Target, a DUF6916 family protein from Sphingomonas: MLTVEDFTPHVGTEFVVRADDFEDRLTLVEAVASRRAPPEGLRHAFSLIFDGIRDDAMITNMIEFDHPVMGAQMMTPSAIGHSPTGGFRYEVLFN

Starting minibinder: SINYGNEYGFDKVLFVYLLDENGEWVFVAVRASDDPDFDFEEALEEIIPIVTKPPLVNPPVPLRKDKVLAVRMYYDENDELQIIEKEIEVEQ

Co-folded model of the target and the binder:
């Protein structure tokens, strides 16, 4: 079970996302746990913010995120804004 | 058909859905925040053109871009969860 603490050491690093004929480079810029305590036995909800480079197509579905340390993670990004790096800003919500 | 899996997490959550060809709402975006300055209207104004204009990478099904469903979830001053749904027509 992933937690926000699995990601916080990697803020500032790049994840590569891949699908068939698509690739983008997403920099993890923020990892934040929710303030509200979860029910017993459950994980704090947390949010990851990524800045991508590609502006010609938007990621909308579950996709593989590859990181040199964390390995492969299947995550569902949501485009929530424009990135200062040229592409989209994505949020991944874990709850 | 709204999945409320975040009722005990972030203070404010915005979900955005597009319609598929069968008239079913398909999730495309979420924004969650504990920031007291988070503004749902500002977030929605930014998200709508992002999810409705560019080509999508491997959408789960073909999606329409002429209408969105915005679902706002937040805890009010009495710490009670509020859920407000709004359908918005999008100019193509």
């Amino acid at each position: 079970m992933l937690t926000v603490e699995d990601f916080t050491p990697h803020v500032g690093t790049e994840f590569v996302v891949r699908a068939d004929d698509f690739e983008d480079r997403l920099t993890l810029v923020e990892a934040v746990a929710s303030r509200r305590a979860p029910p017993e036995g459950l994980r704090h909800a947390f949010s990851l913010i990524f800045d991508g480079i590609r502006d010609d197509a938007m990621i909308t579905n579950m996709i593989e995120f590859d990181h040199p340390v964390m390995g492969a993670q299947m995550m569902t990004p949501s485009a929530i804004g424009h990135s200062p790096t040229g592409g989209f800003r994505y949020e991944v919500l874990f709850n | 058909s709204i999945n409320y899996g975040n009722e005990y997490g972030f203070d404010k959550v915005l979900f955005v859905y597009l319609l598929d060809e069968n008239g079913e709402w398909v999730f495309v975006a979420v924004r969650a925040s504990d920031d007291p300055d988070f503004d749902f209207e500002e977030a929605l104004e930014e998200i709508i053109p992002i999810v409705t204009k560019p080509p999508l990478v491997n959408p789960p099904v073909p999606l329409r871009k002429d209408k969105v469903l915005a679902v706002r979830m937040y805890y009010d001053e009495n710490d009670e969860l509020q859920i407000i749904e709004k359908e918005i027509e999008v100019e193509q």

Every structure and binding outcome below came from prediction, not measurement.

## Candidate 1

When Phe10Ile, Ala32Tyr and Pro60Ile were introduced into the starting binder, the first baseline, predicted binding weakened sharply. The complex could no longer be placed reliably. Loop residue Phe10 had rested against target Ala33, Ser34, Ala45, Phe46, Ser47 and Leu93, strand residue Ala32 against Glu91 and Leu93, and loop residue Pro60 against Asn61. No one substitution could be blamed.

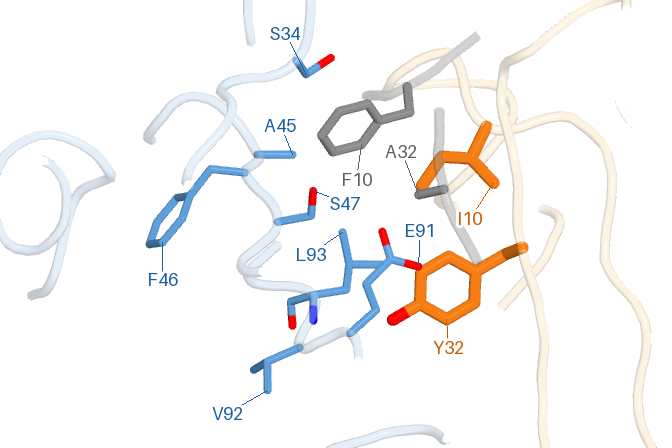
Phe10Ile and Ala32Tyr near target Phe46, Glu91 and Leu93, with old side chains gray, new ones orange and target residues blue. In every panel, a dashed line is a polar contact in that particular model; a bond that most other predictions lack is treated as absent in the text.

## Candidate 2

In predicted binding, Ala29Ser left the binder on par with the baseline. This strand position had only grazed the target, and serine added a hydrogen bond to the backbone of target Ala79. Lost contacts from the binder's helix may have offset it. Alanine stayed.

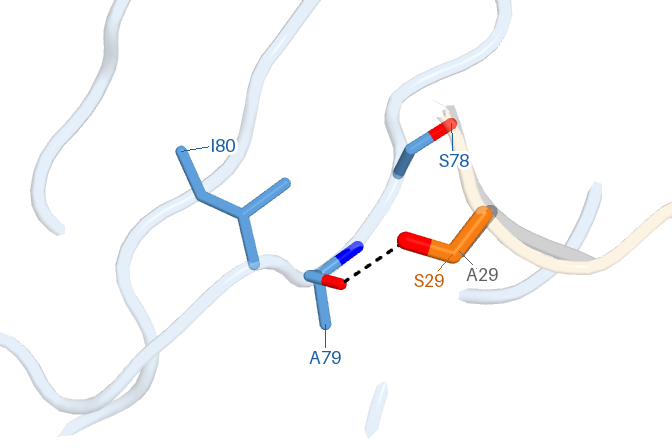
Ala29Ser beside target Ser78, Ala79 and Ile80.

## Candidate 3

Ile47Trp weakened the modelled interaction. Tryptophan kept this helix position's contact with target Ile80 and added packing and a hydrogen bond at Ala79. However, binder Glu46 lost target Gly81 and His82, and binder Ile50 lost Met58, suggesting that the bulky ring unsettled the helix.

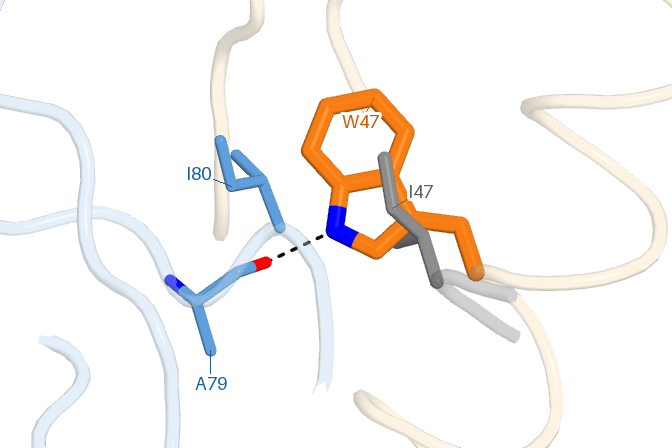
Ile47Trp beside target Ala79 and Ile80.

## Candidate 4

The interface with Ala29Met, Arg31Lys and Ala32Phe was predicted to be far worse than the baseline's. No dependable binding arrangement emerged. All three lay in the strand where Arg31 had formed a salt bridge with target Glu91 and Ala32 had hydrogen-bonded to it through the backbone. Larger side chains at 29 or 32 may have crowded this close approach.

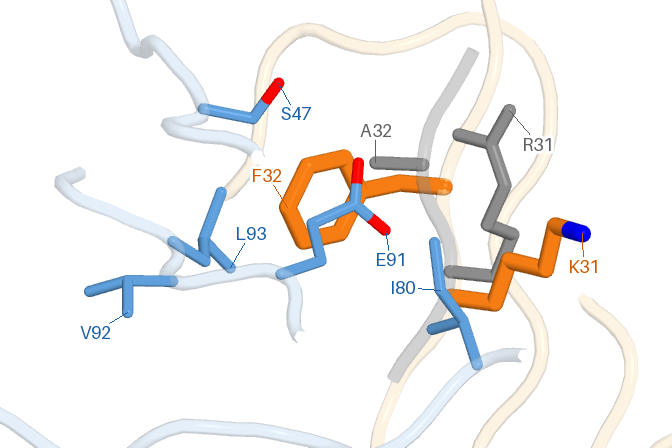
Ala32Phe and Arg31Lys near target Ile80, Glu91 and Leu93.

## Candidate 5

Predicted binding with Ile50Asn worsened. From the helix, isoleucine had covered target Met58, Ala79, Gly81, His82 and Phe88. Asparagine hydrogen-bonded to Gly81 and His82 but gave up Met58 and Ala79. Polar bonds were apparently a poor exchange for packing on this largely nonpolar patch.

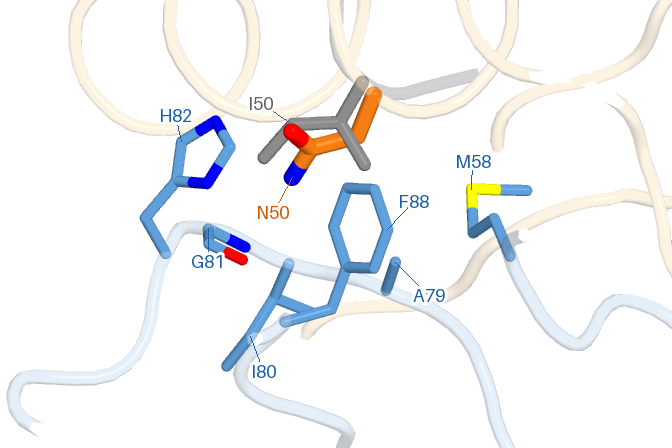
Ile50Asn among target Met58, Gly81, His82 and Phe88.

## Candidate 6

With Gly5Ala, Phe10Arg and Ala32Lys introduced, binding was expected to weaken greatly. The binder shifted on the target. Loop residue Ala5 only brushed target Arg36, and although Lys32 formed a salt bridge with Glu91, Arg10 held none of the phenylalanine's contacts. Binder Asp11 also lost its salt bridges to target Arg35 and Arg36.

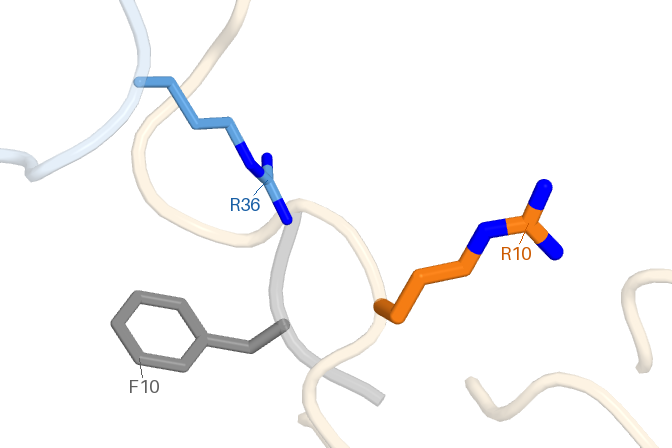
Phe10Arg with target Arg36, the old binder laid onto the new pose.

## Candidate 7

For binding the target, Asn6Glu, Val30Arg and Pro54His made the binder inferior to the baseline in the prediction. Loop residue 6 lost only a faint touch on target Asn95. Arg30 kept the strand's contacts with Ser78 and Leu93, and His54, in a loop, still met Phe88. The helix lost contacts with target His82 and Ala79, but the cause of the decline was unclear.

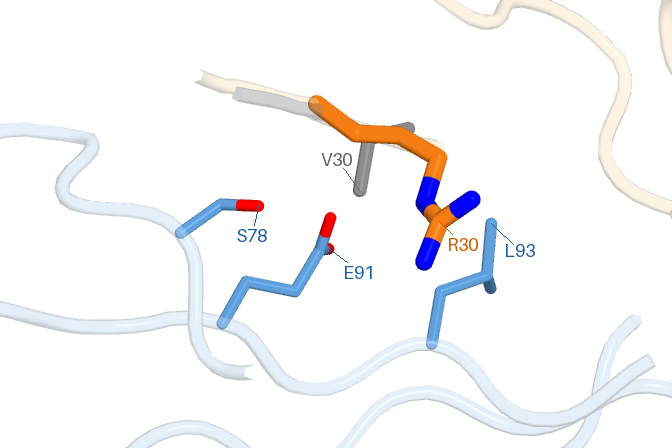
Val30Arg near target Ser78, Glu91 and Leu93.

## Candidate 8

Pro54Tyr strengthened the predicted interaction. Proline had touched only target Phe88, whereas tyrosine lay against both Phe88 and His82. A broad aromatic side chain plausibly suited these two rings, enough to outweigh a few contacts lost nearby. This became the baseline.

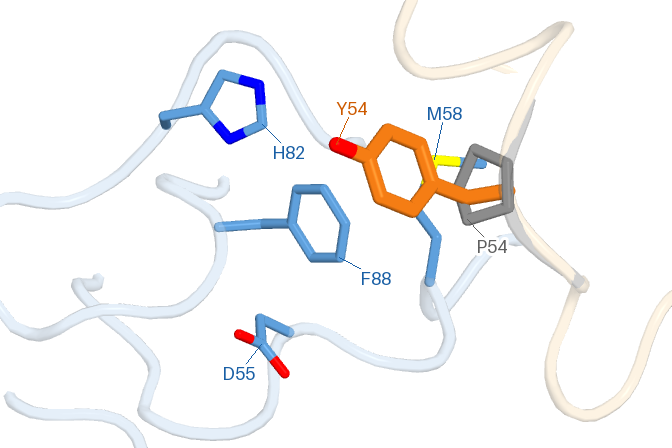
Pro54Tyr near target Met58, His82 and Phe88.

## Candidate 9

The modelled interface with Gly5Gln, Asn6Leu and Phe10Leu was much poorer than the baseline's. Neither Gln5 nor Leu6 settled on the target, and Leu10 merely grazed target Ser34. The binder's Tyr75 and Asp79 also let go of target Arg36. Losing the phenylalanine's packing seemed the likeliest cause, though this candidate did not isolate it.

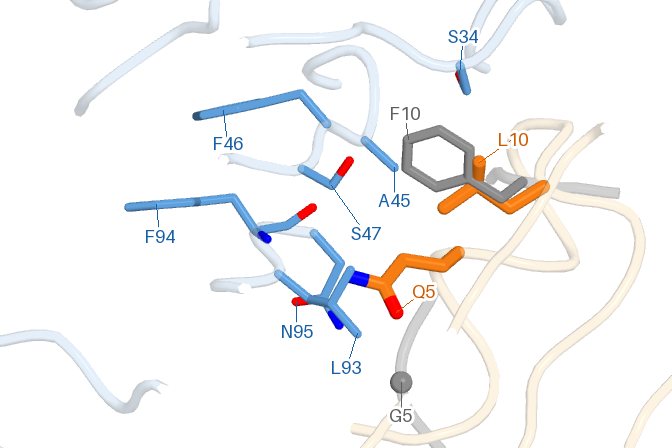
Phe10Leu and Gly5Gln near target Ser34, Phe46, Leu93 and Asn95.

## Candidate 10

Predicted binding with Asn6Glu alone held. Asparagine had scarcely reached target Asn95, and glutamate found no lasting partner, so this loop position seemed to contribute little. That pointed to the other two substitutions in candidate 7. Asn6 was retained.

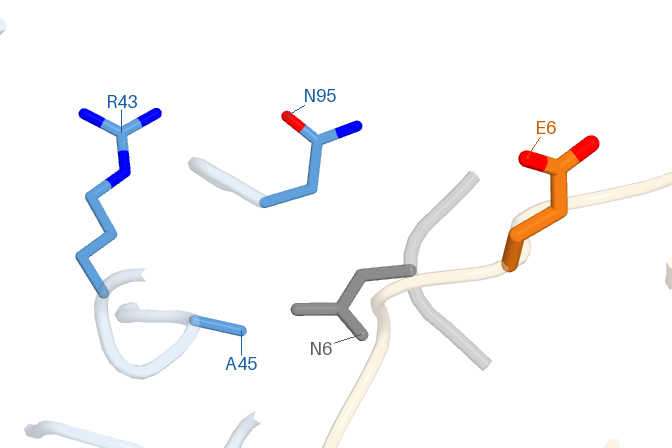
Asn6Glu near target Arg43, Ala45 and Asn95.

## Candidate 11

When Ile50His, Val57Met and Pro60His were introduced, predicted binding weakened. His50 touched the same target residues as isoleucine. In the following loop, Met57 kept its backbone bond to target Met58 but stopped packing against Ala57 and Met58, and His60 lost Asn61. Either the thinner loop packing or added polarity at 50 could have been responsible.

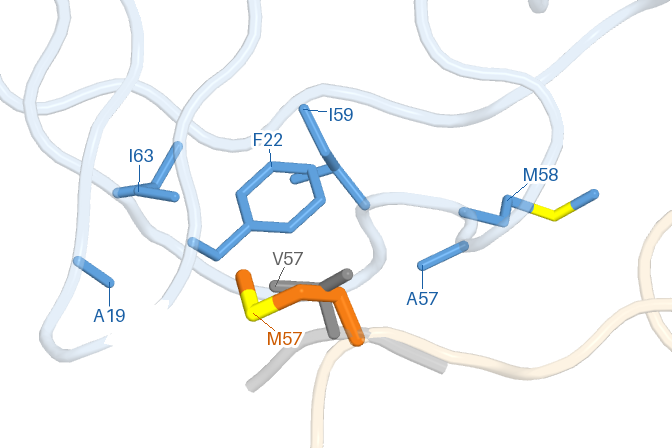
Val57Met among target Phe22, Ala57, Met58 and Ile59.

## Candidate 12

In terms of computed binding, Pro49Glu left the binder level with the baseline. Proline had made no lasting contact from this helix position, while glutamate hydrogen-bonded to target His82. A bond at the interface's edge competes with water, which may explain its small worth. The baseline was unchanged.

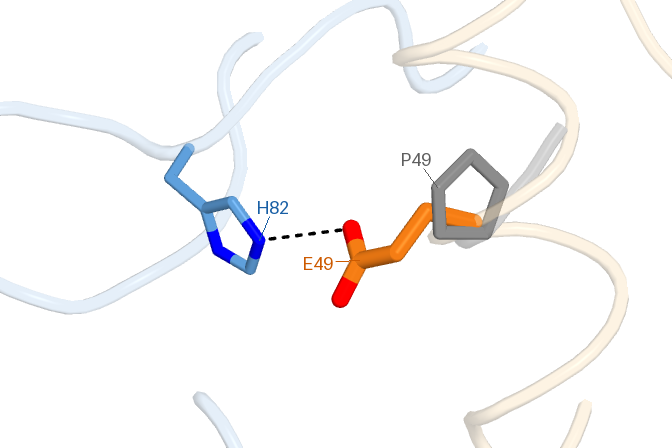
Pro49Glu beside target His82.

## Candidate 13

Asn58Leu left the predicted strength of the interaction essentially alone. Leucine kept this loop's backbone bond to target Asn61 and traded a hydrogen bond with Met62 for packing on Ala19 and Ile63. Binder Val57 and Pro60 each lost some packing, so gains and losses may have cancelled. Asn58 stayed.

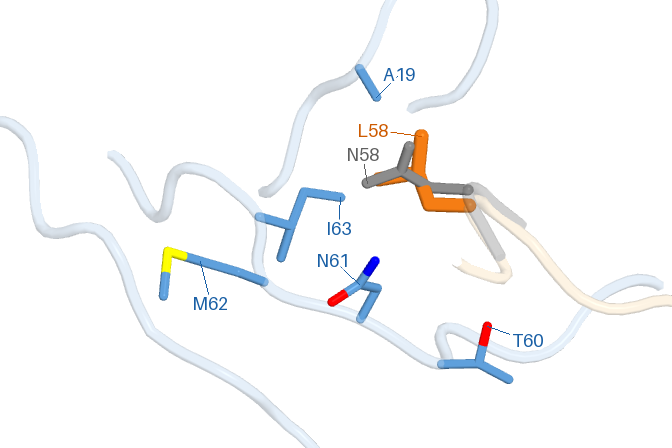
Asn58Leu near target Ala19, Asn61, Met62 and Ile63.

## Candidate 14

The interface with Phe10Leu alone was predicted to be far worse than the baseline's. Leucine reached target Ser34 and Ala45 but lost Ala33, Phe46, Ser47 and Leu93. Being hydrophobic was evidently not enough, and the site seemed to need the broad, flat ring. This fitted the steep declines in all earlier candidates that replaced Phe10.

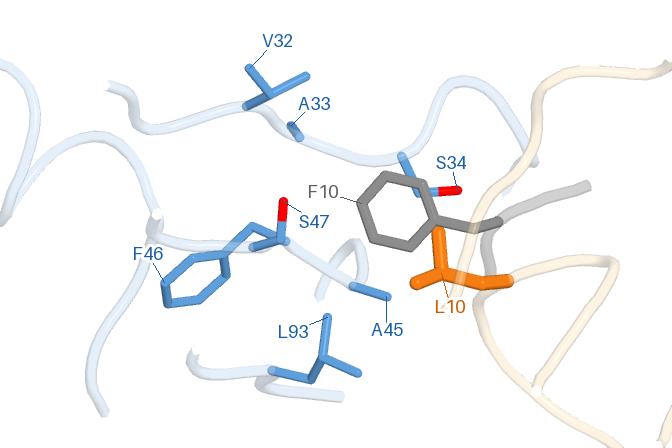
Phe10Leu among target Ala33, Ser34, Ala45, Phe46, Ser47 and Leu93.

## Candidate 15

Modelled binding with Arg31Gln, Tyr54Trp and Asp79Leu held. Trp54 still lay against target His82 and Phe88 and added a hydrogen bond to the Asp55 backbone. Strand positions 31 and 79 lost their salt bridges to target Glu91 and Arg36, respectively. Either those bridges mattered little or tryptophan made up for them. None of the three was kept.

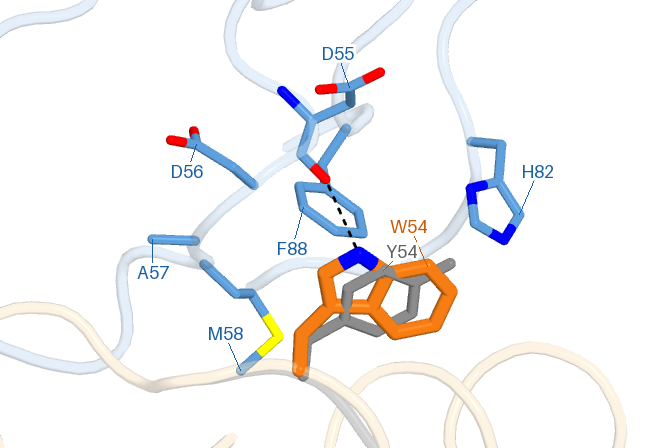
Tyr54Trp near target Asp55, His82 and Phe88.

## Candidate 16

With Pro49Glu, Ile50Val and Lys67Gln introduced, predicted binding improved. Glu49 again bonded to target His82. Val50 kept isoleucine's contacts with Met58, Gly81, His82 and Phe88 and regained Ala79, while strand position 67 stayed clear of the target. Since Pro49Glu alone had been neutral, a closer fit by the smaller valine was a plausible but unproven explanation. All three entered the baseline.

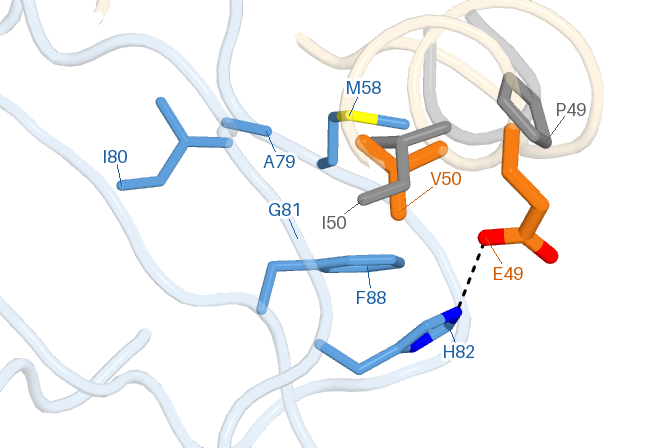
Ile50Val and Pro49Glu near target Met58, Ala79, His82 and Phe88.

## Candidate 17

For target binding, Phe15Thr, Leu19Gln and Asn58Leu left the binder on a predicted par with the baseline. Strand positions 15 and 19 had no stable target contact before or after. Like the asparagine it replaced, Leu58 only skimmed the target around Thr60 and Asn61. The substitutions were not carried forward.

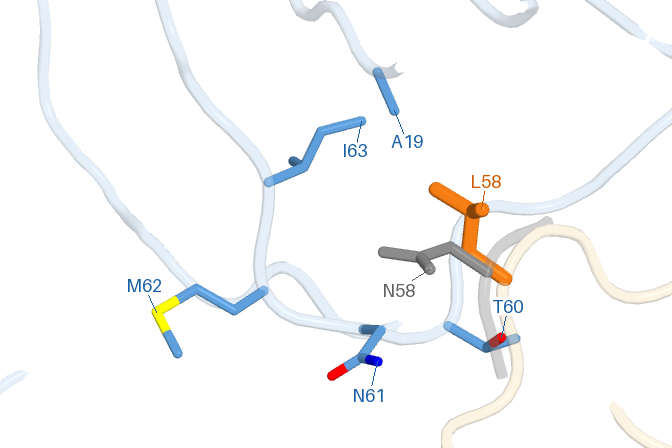
Asn58Leu near target Ala19, Thr60, Asn61 and Ile63.

## Candidate 18

Ala29Met, Asp34Asn and Asn58Asp greatly weakened the computed interaction. Met29 gained packing on target Ser78 and Ile80, and Asp58 bonded through its backbone to Asn61. Loop residue Asn34 still hydrogen-bonded to target Arg35 but lacked the aspartate's salt bridge. That lost charge was one suspect and bulk at 29, shared with candidate 4, another. The contacts alone did not explain so large a drop.

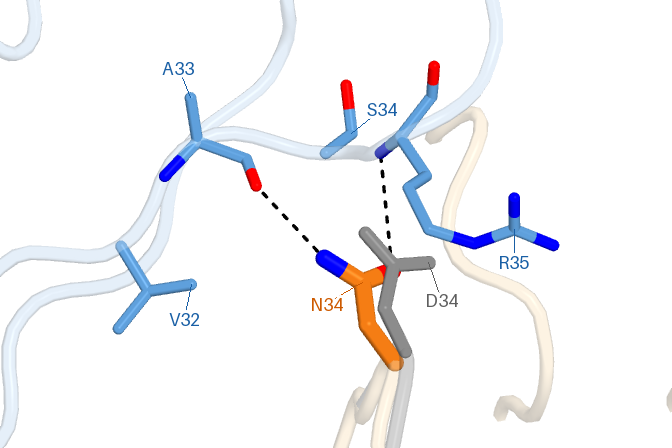
Asp34Asn beside target Ala33, Ser34 and Arg35.

## Candidate 19

The interface with Glu7Arg, Val28Leu and Pro60Glu was predicted to be about equal to the baseline's. Loop residue Arg7 just reached target Asn95, strand residue Leu28 gained packing on Thr60, and Glu60 kept only a trace of proline's contact with Asn61. These looked like minor exchanges at the rim, and none was kept.

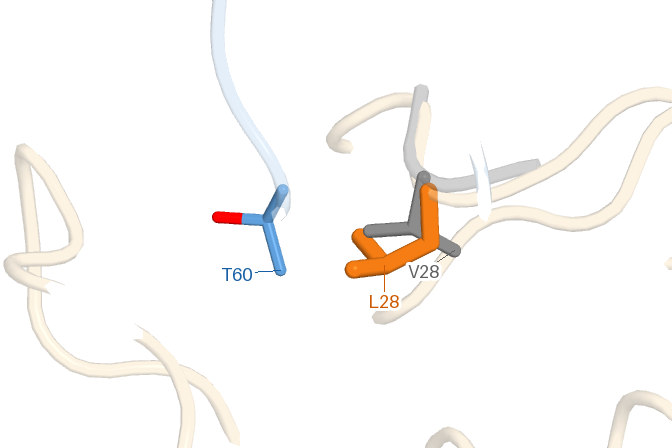
Val28Leu beside target Thr60.

## What the target wants

The best design was candidate 16, which carried Pro49Glu, Ile50Val, Pro54Tyr and Lys67Gln and was predicted to bind better than the start.

Final sequence: SINYGNEYGFDKVLFVYLLDENGEWVFVAVRASDDPDFDFEEALEEIIEVVTKYPLVNPPVPLRKDQVLAVRMYYDENDELQIIEKEIEVEQ

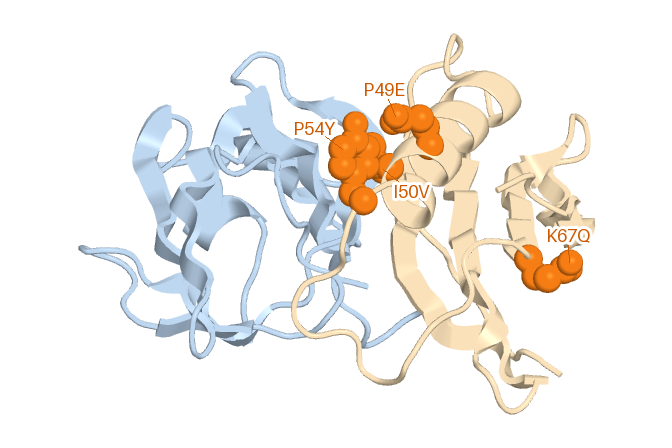
The whole final complex, with the target pale blue, the binder pale orange and side chains that differ from the start as orange spheres.

The predictions favored phenylalanine at binder position 10, against the target surface around Ala45, Phe46 and Leu93. Even leucine there was very costly. They also favored a compact, nonpolar side chain at 50, facing target Met58, Ala79 and Phe88, and a large aromatic at 54, spanning His82 and Phe88. Tyrosine at 54 was the only substitution that helped on its own.

Backbone hydrogen bonds from binder Val30 and Ala32 to target Ser78 and Glu91, and from Pro55 and Val57 to Met58, completed the interface, along with Ile47 against target Ile80. Binder Asp11 and Asp34 complemented the positive patch at target Arg35 and Arg36, though neither was tested alone. Binder positions 6, 49 and 58 tolerated change.

The predictions argued against replacing Phe10, placing tryptophan at 47 or putting a polar residue such as asparagine at 50. Large residues at 29 and 32 were also suspect, but appeared only alongside other substitutions. An extra hydrogen bond did not by itself improve predicted binding, whereas well-fitted packing seemed to matter most.